# Nanobody mutants against a Bacteroides DUF2023 family protein

A tyrosine on a β-strand marks this site on a DUF2023 family protein from Bacteroides, offering a binder both an aromatic ring and backbone hydrogen bonds.

Target sequence: MGNGGNIPGEVKIFMNHLYEFKKGVRNMVLYTVKREHEGFMTQRLENQDISYIIQEVGETKINLFFGKPECLEAIRHMILRPLNQLTPEEDFILGAMLGYDICQQCKRYCGKRRA

Starting nanobody: QVQLQESGGGLVQPGGSLRLSCAASGFISSIADQYWVRQAPGEGREWVSTINADGSTTYYADSVEGRFTIARDNVKNTLYLLMDSLKSDDTAVYYCARLERIGPRNKRVYWGQGTQVTVSS

All structures here are predictions, and effects on binding are computed from their interfaces rather than measured. Numbering is sequential along each chain and follows no antibody scheme.

In the starting design, the nanobody's CDR3 pairs with the target strand at Tyr52 and Ile54. Binder Tyr35, Trp47 and Trp111 cover a second target patch around His77, Leu80 and Arg81. Each mutant is built on and compared with the current lead, initially this design.

## CDR3 and the acidic patch

Arg108His, in CDR3, is expected to reduce affinity. The arginine forms salt bridges with target Glu38 and Glu56 and rests on Ile54, despite the like charge of target Arg35 nearby. The mutant cannot be placed reliably, perhaps because a shorter, mostly neutral histidine cannot span the glutamates.

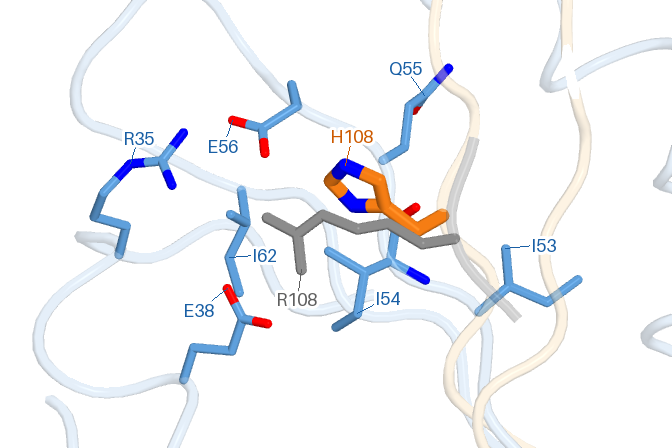
Arg108His overlaid on the lead's pose near target Arg35, Glu38, Ile54 and Glu56, with the old side chain gray, the new one orange and target residues blue. Only one of the repeated predictions is pictured each time, with dashes for its possible hydrogen bonds; only those that persist from model to model count as bonds in the text.

Combining Ile102Phe, Arg105Gln and Arg108His also underperforms in silico. In the lead, binder Ile102 grazes target Tyr52, and Arg105 pairs with target Asp49. The mutant gives up two salt-bridging arginines and has no dependable structure, so the contributions cannot be separated.

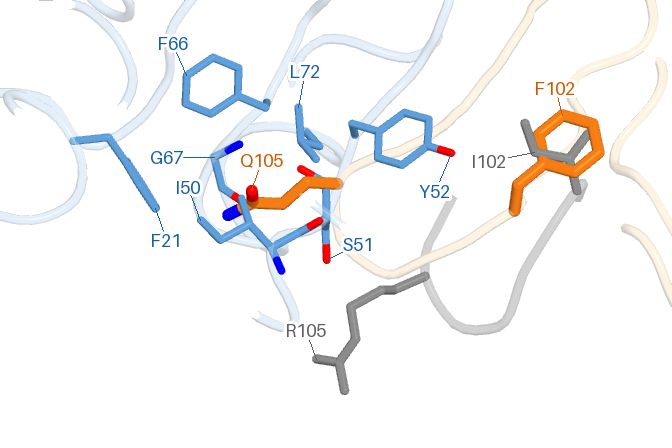
Arg105Gln and Ile102Phe overlaid on the lead's pose, with target Ile50, Ser51 and Tyr52.

With Tyr35Asn, Arg105Tyr and Arg108Leu, computed binding goes down. The same two charges disappear, along with the CDR1 ring that lies against target His77 and Leu80. Any of these losses could matter, and the mutant's placement is uncertain.

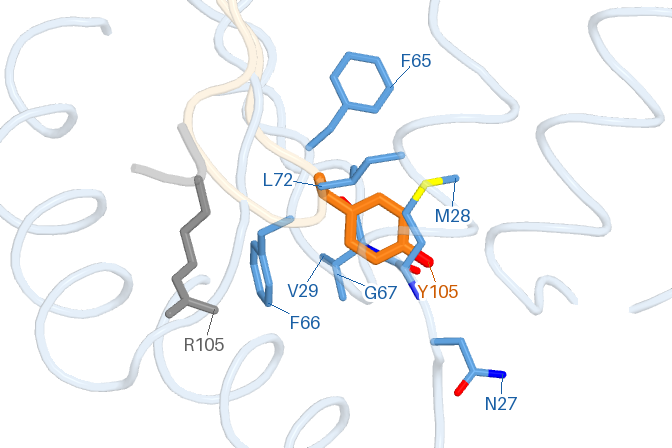
Arg105Tyr overlaid on the lead's pose, with target residues including Phe65, Phe66 and Leu72.

Arg108Asn is less likely to bind, by the model. No convincing complex emerges, suggesting that polarity alone cannot replace arginine's reach and charge beside target Glu38 and Glu56. The starting design remains the current lead.

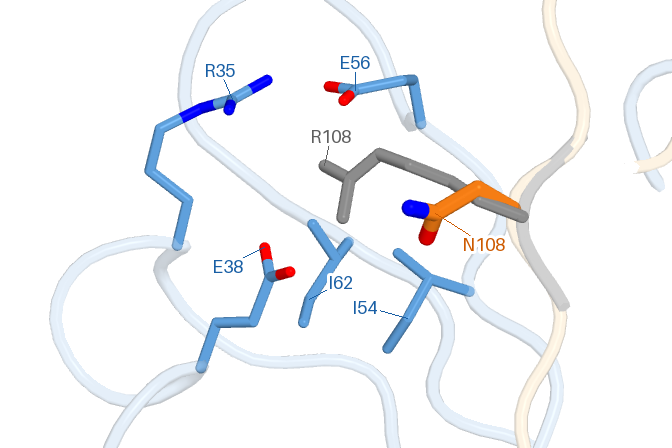
Arg108Asn overlaid on the lead's pose near target Glu38, Ile54 and Glu56.

## The CDR3 turn and its surroundings

Ile102Phe alone is expected to enhance affinity and becomes the current lead. Isoleucine only brushes target Tyr52, and phenylalanine makes no lasting contact. Nearby, target Glu46 trades a hydrogen bond with binder Asn106 for a salt bridge with binder Arg105, so the benefit may be indirect.

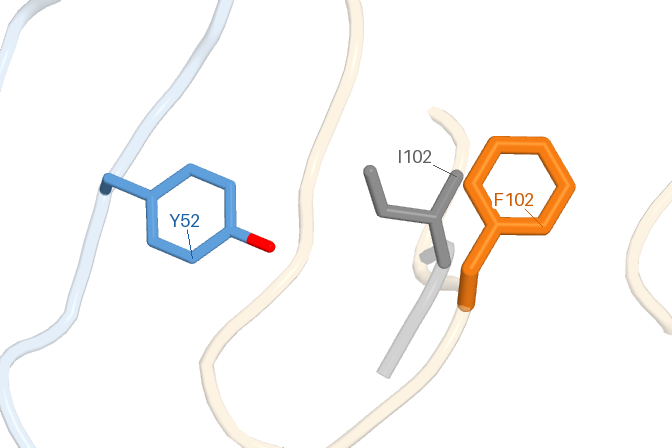
Ile102Phe, shown with target Tyr52.

Computed binding falls sharply with Asn106Val. Asparagine lies against target Tyr52, whereas the valine mutant has no reliable placement. A β-branched residue may be poorly suited to the backbone shape of this turn.

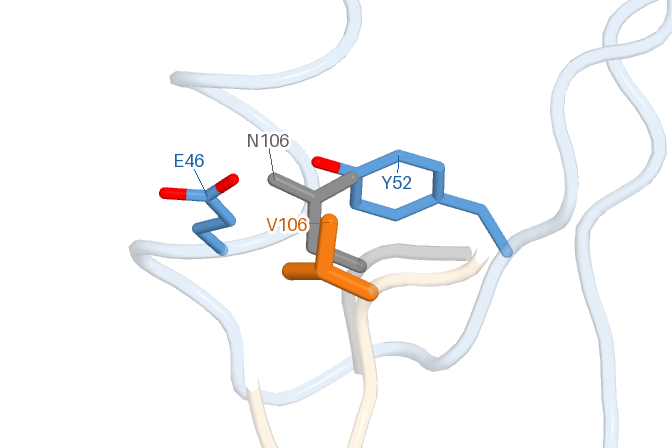
Asn106Val, shown with target Glu46 and Tyr52.

The mutant carrying Tyr35Gln, Tyr59Glu and Arg108Asp underperforms badly in silico. Its binding geometry is unresolved. Binder Tyr59, in CDR2, has no stable contact to lose, but Tyr35 covers target His77 and Leu80, and aspartate at 108 would face two target glutamates. Repulsion is plausible, though not isolated here.

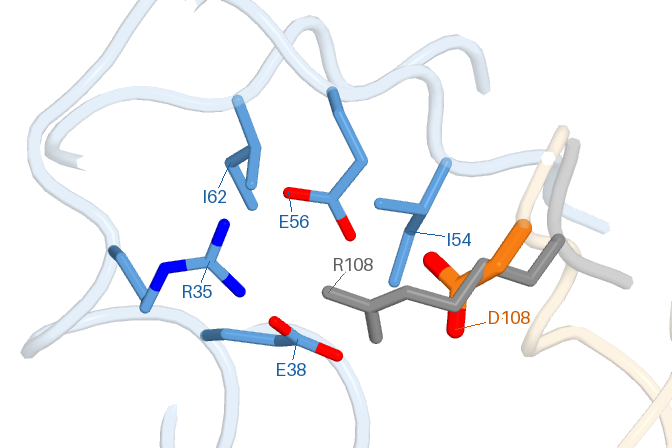
Arg108Asp overlaid on the lead's pose near target Arg35, Glu38 and Glu56.

Asn106Gly is far more likely to bind, by the model, and joins Phe102 in the current lead. Glycine only skims target Glu46 and Tyr52, but binder Phe102 now settles on target Tyr52 and Ile54, and framework Arg45 gains a backbone hydrogen bond with target Gln85. Some contacts vanish, including the bridge from binder Arg105 to target Glu46. Glycine's small size and backbone freedom probably let the loop sit better.

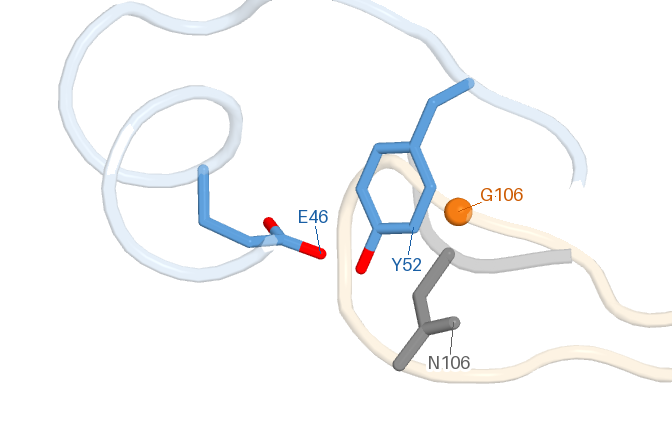
Asn106Gly, shown with target Glu46 and Tyr52.

Together, Ala53Asp, Phe102Ile and Arg105Ser raise computed binding, and all three pass into the current lead. Binder Ser105 gives up arginine's salt bridge with target Asp49, keeps the backbone bonds to Glu46 and Tyr52, and adds a side-chain hydrogen bond to Glu46, a natural pairing of hydroxyl and carboxylate. The restored Ile102 rests on target Tyr52, while Asp53 in CDR2 has no steady partner. Binder Asp33 loses its bridge to target Arg76, and Trp111 its hydrogen bond to target Leu80. No single mutation can take the credit.

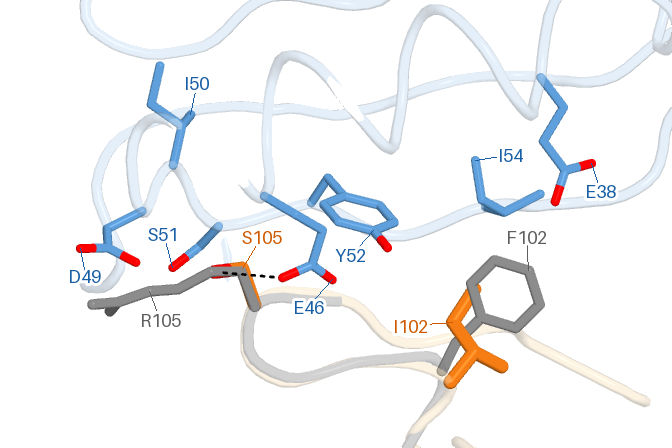
Arg105Ser and Phe102Ile, shown with target Glu46, Asp49, Tyr52 and Ile54.

## The paired strand and its flanks

Tyr35Arg with Lys107Arg and Val109Ile is expected to reduce affinity greatly. Binder Arg35 stays against target His77 and Leu80, Ile109 adds contact with target Ile53 and Gln55, and the strand pairing survives. Binder Arg107 gains a bridge to target Glu73 but approaches the positive Arg76. Meanwhile, framework Val37 and Trp47 lose contact with target Leu80 and His77, respectively. Repulsion and disturbed packing may outweigh the additions.

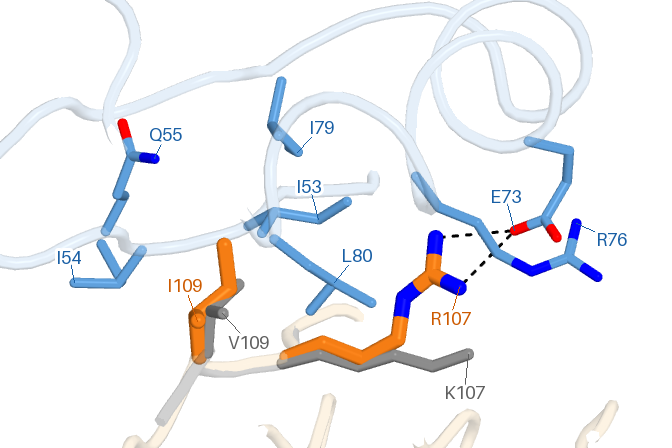
Val109Ile and Lys107Arg, shown with target Ile53, Gln55, Glu73 and Arg76.

Pro104Asn leaves computed binding about level and is not kept. Proline hardly meets target Glu46, while asparagine makes a backbone hydrogen bond to it, with no evident net benefit.

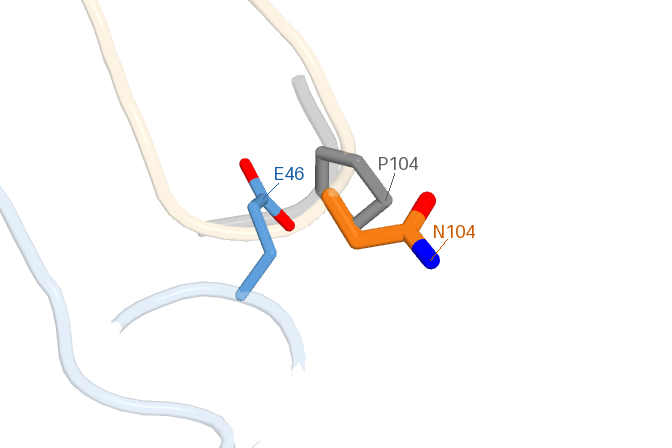
Pro104Asn, shown with target Glu46.

Lys107Met performs much like the current lead in silico, so lysine stays. Both residues pair with target Tyr52 and Ile54 through the backbone, which likely explains why the charge is dispensable.

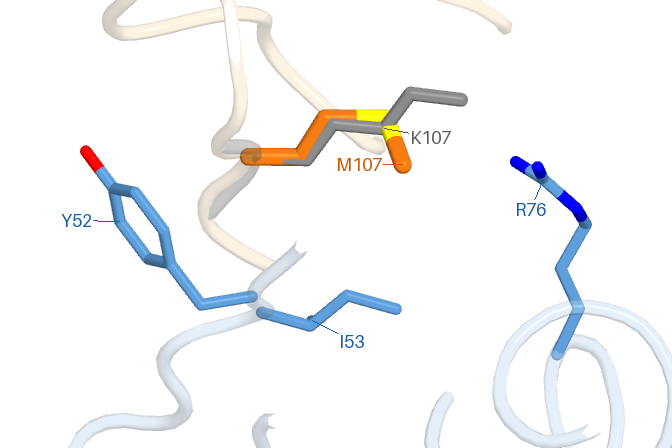
Lys107Met, shown with target Tyr52, Ile53 and Arg76.

Glu100Asp, Ser105Arg and Gly106Asn together make binding much less likely, by the model. Binder position 100 has no steady contact either way. Arg105 turns to target Asp49 and Ser51, abandoning serine's bonds to Glu46, while Asn106 hydrogen-bonds to target Glu46 and Tyr52. Binder Ile102 comes off that tyrosine. Given the Asn106Gly result, losing glycine is the likeliest cause.

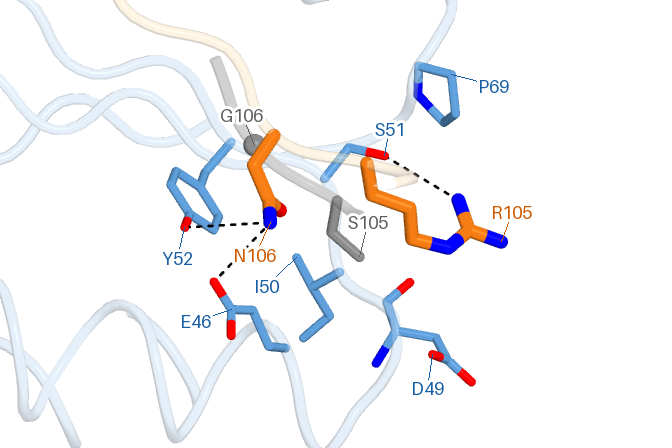
Ser105Arg and Gly106Asn, shown with target Glu46, Asp49, Ser51 and Tyr52.

Arg108Met sends computed binding steeply down. Methionine could in principle cover target Ile54, but it cannot form arginine's salt bridges with Glu38 and Glu56. No trustworthy complex is predicted, again suggesting that the charge matters.

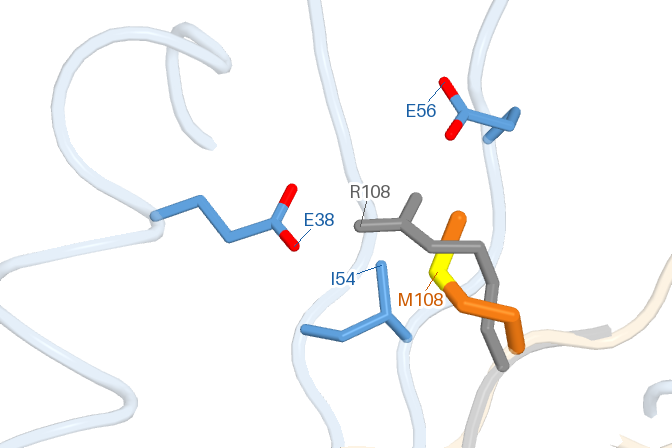
Arg108Met overlaid on the lead's pose near target Glu38, Ile54 and Glu56.

A large drop in affinity is expected from Gly106Tyr. The new ring lies against target Glu46 and Tyr52, but binder Ser105 loses its hydrogen bonds to the former and Ile102 its contact with the latter. The added bulk appears to displace its neighbours.

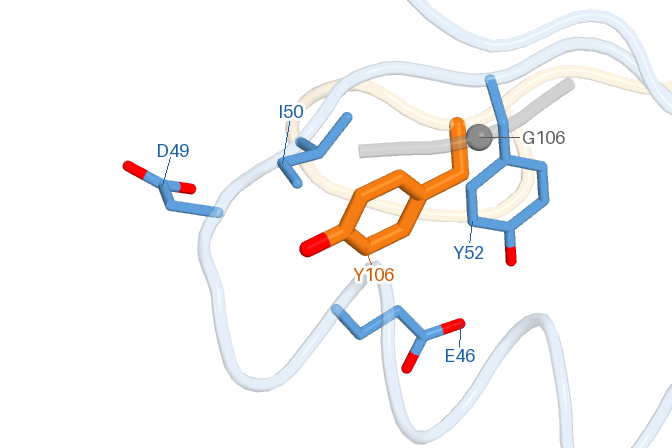
Gly106Tyr, shown with target Glu46, Asp49, Ile50 and Tyr52.

Gly106Met strongly underperforms in silico. Its placement is too uncertain to read contacts from, but even a flexible side chain seems unwelcome where glycine passes target Glu46 and Tyr52.

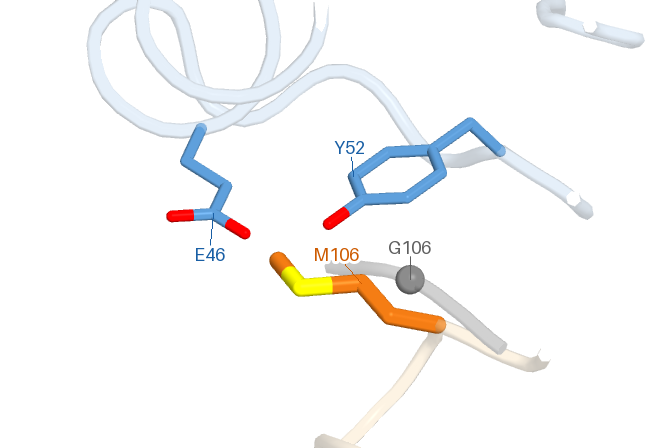
Gly106Met, shown with target Glu46 and Tyr52.

## The whole interface

The best design overall carries Ala53Asp, Arg105Ser and Asn106Gly, with position 102 back to isoleucine. Its interface is predicted with confidence, and by the model it is far more likely to bind than the starting nanobody.

Final sequence: QVQLQESGGGLVQPGGSLRLSCAASGFISSIADQYWVRQAPGEGREWVSTINDDGSTTYYADSVEGRFTIARDNVKNTLYLLMDSLKSDDTAVYYCARLERIGPSGKRVYWGQGTQVTVSS

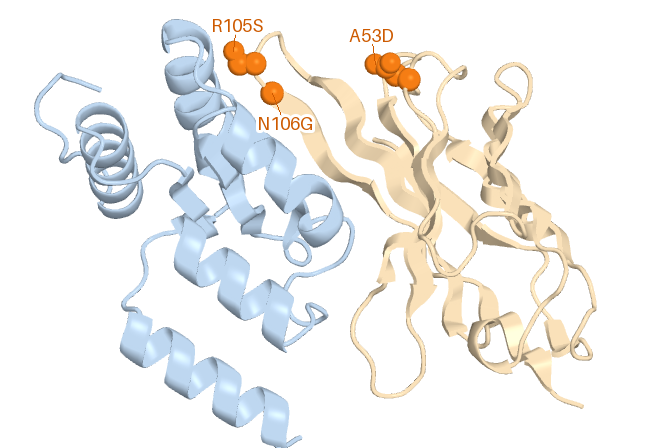
The final complex, with the target pale blue, the binder pale orange and side chains that differ from the start as orange spheres.

The predictions favor a CDR3 whose backbone at 105, 107 and 109 pairs with target Tyr52 and Ile54. The clearest side-chain preferences are arginine at binder position 108, bridging target Glu38 and Glu56, and glycine at 106. Serine at 105 suits target Glu46, although its benefit is never isolated. Binder position 107 accepts lysine or methionine, and either isoleucine or phenylalanine at 102 can rest on target Tyr52.

On the second patch, the favored design keeps binder Tyr35, Val37, Trp47, Val109 and Trp111 as an aromatic and aliphatic cover over target His77, Ile79, Leu80 and Arg81, with binder Arg45 bonding to the nearby target backbone.

The predictions argue against replacing Arg108 or adding a side chain at 106. Replacing Tyr35 also looks risky, though it is tested only in combinations. Extra contacts alone are a poor guide: binder Asp33 regains its salt bridge with target Arg76 in several mutants whose computed binding is far weaker.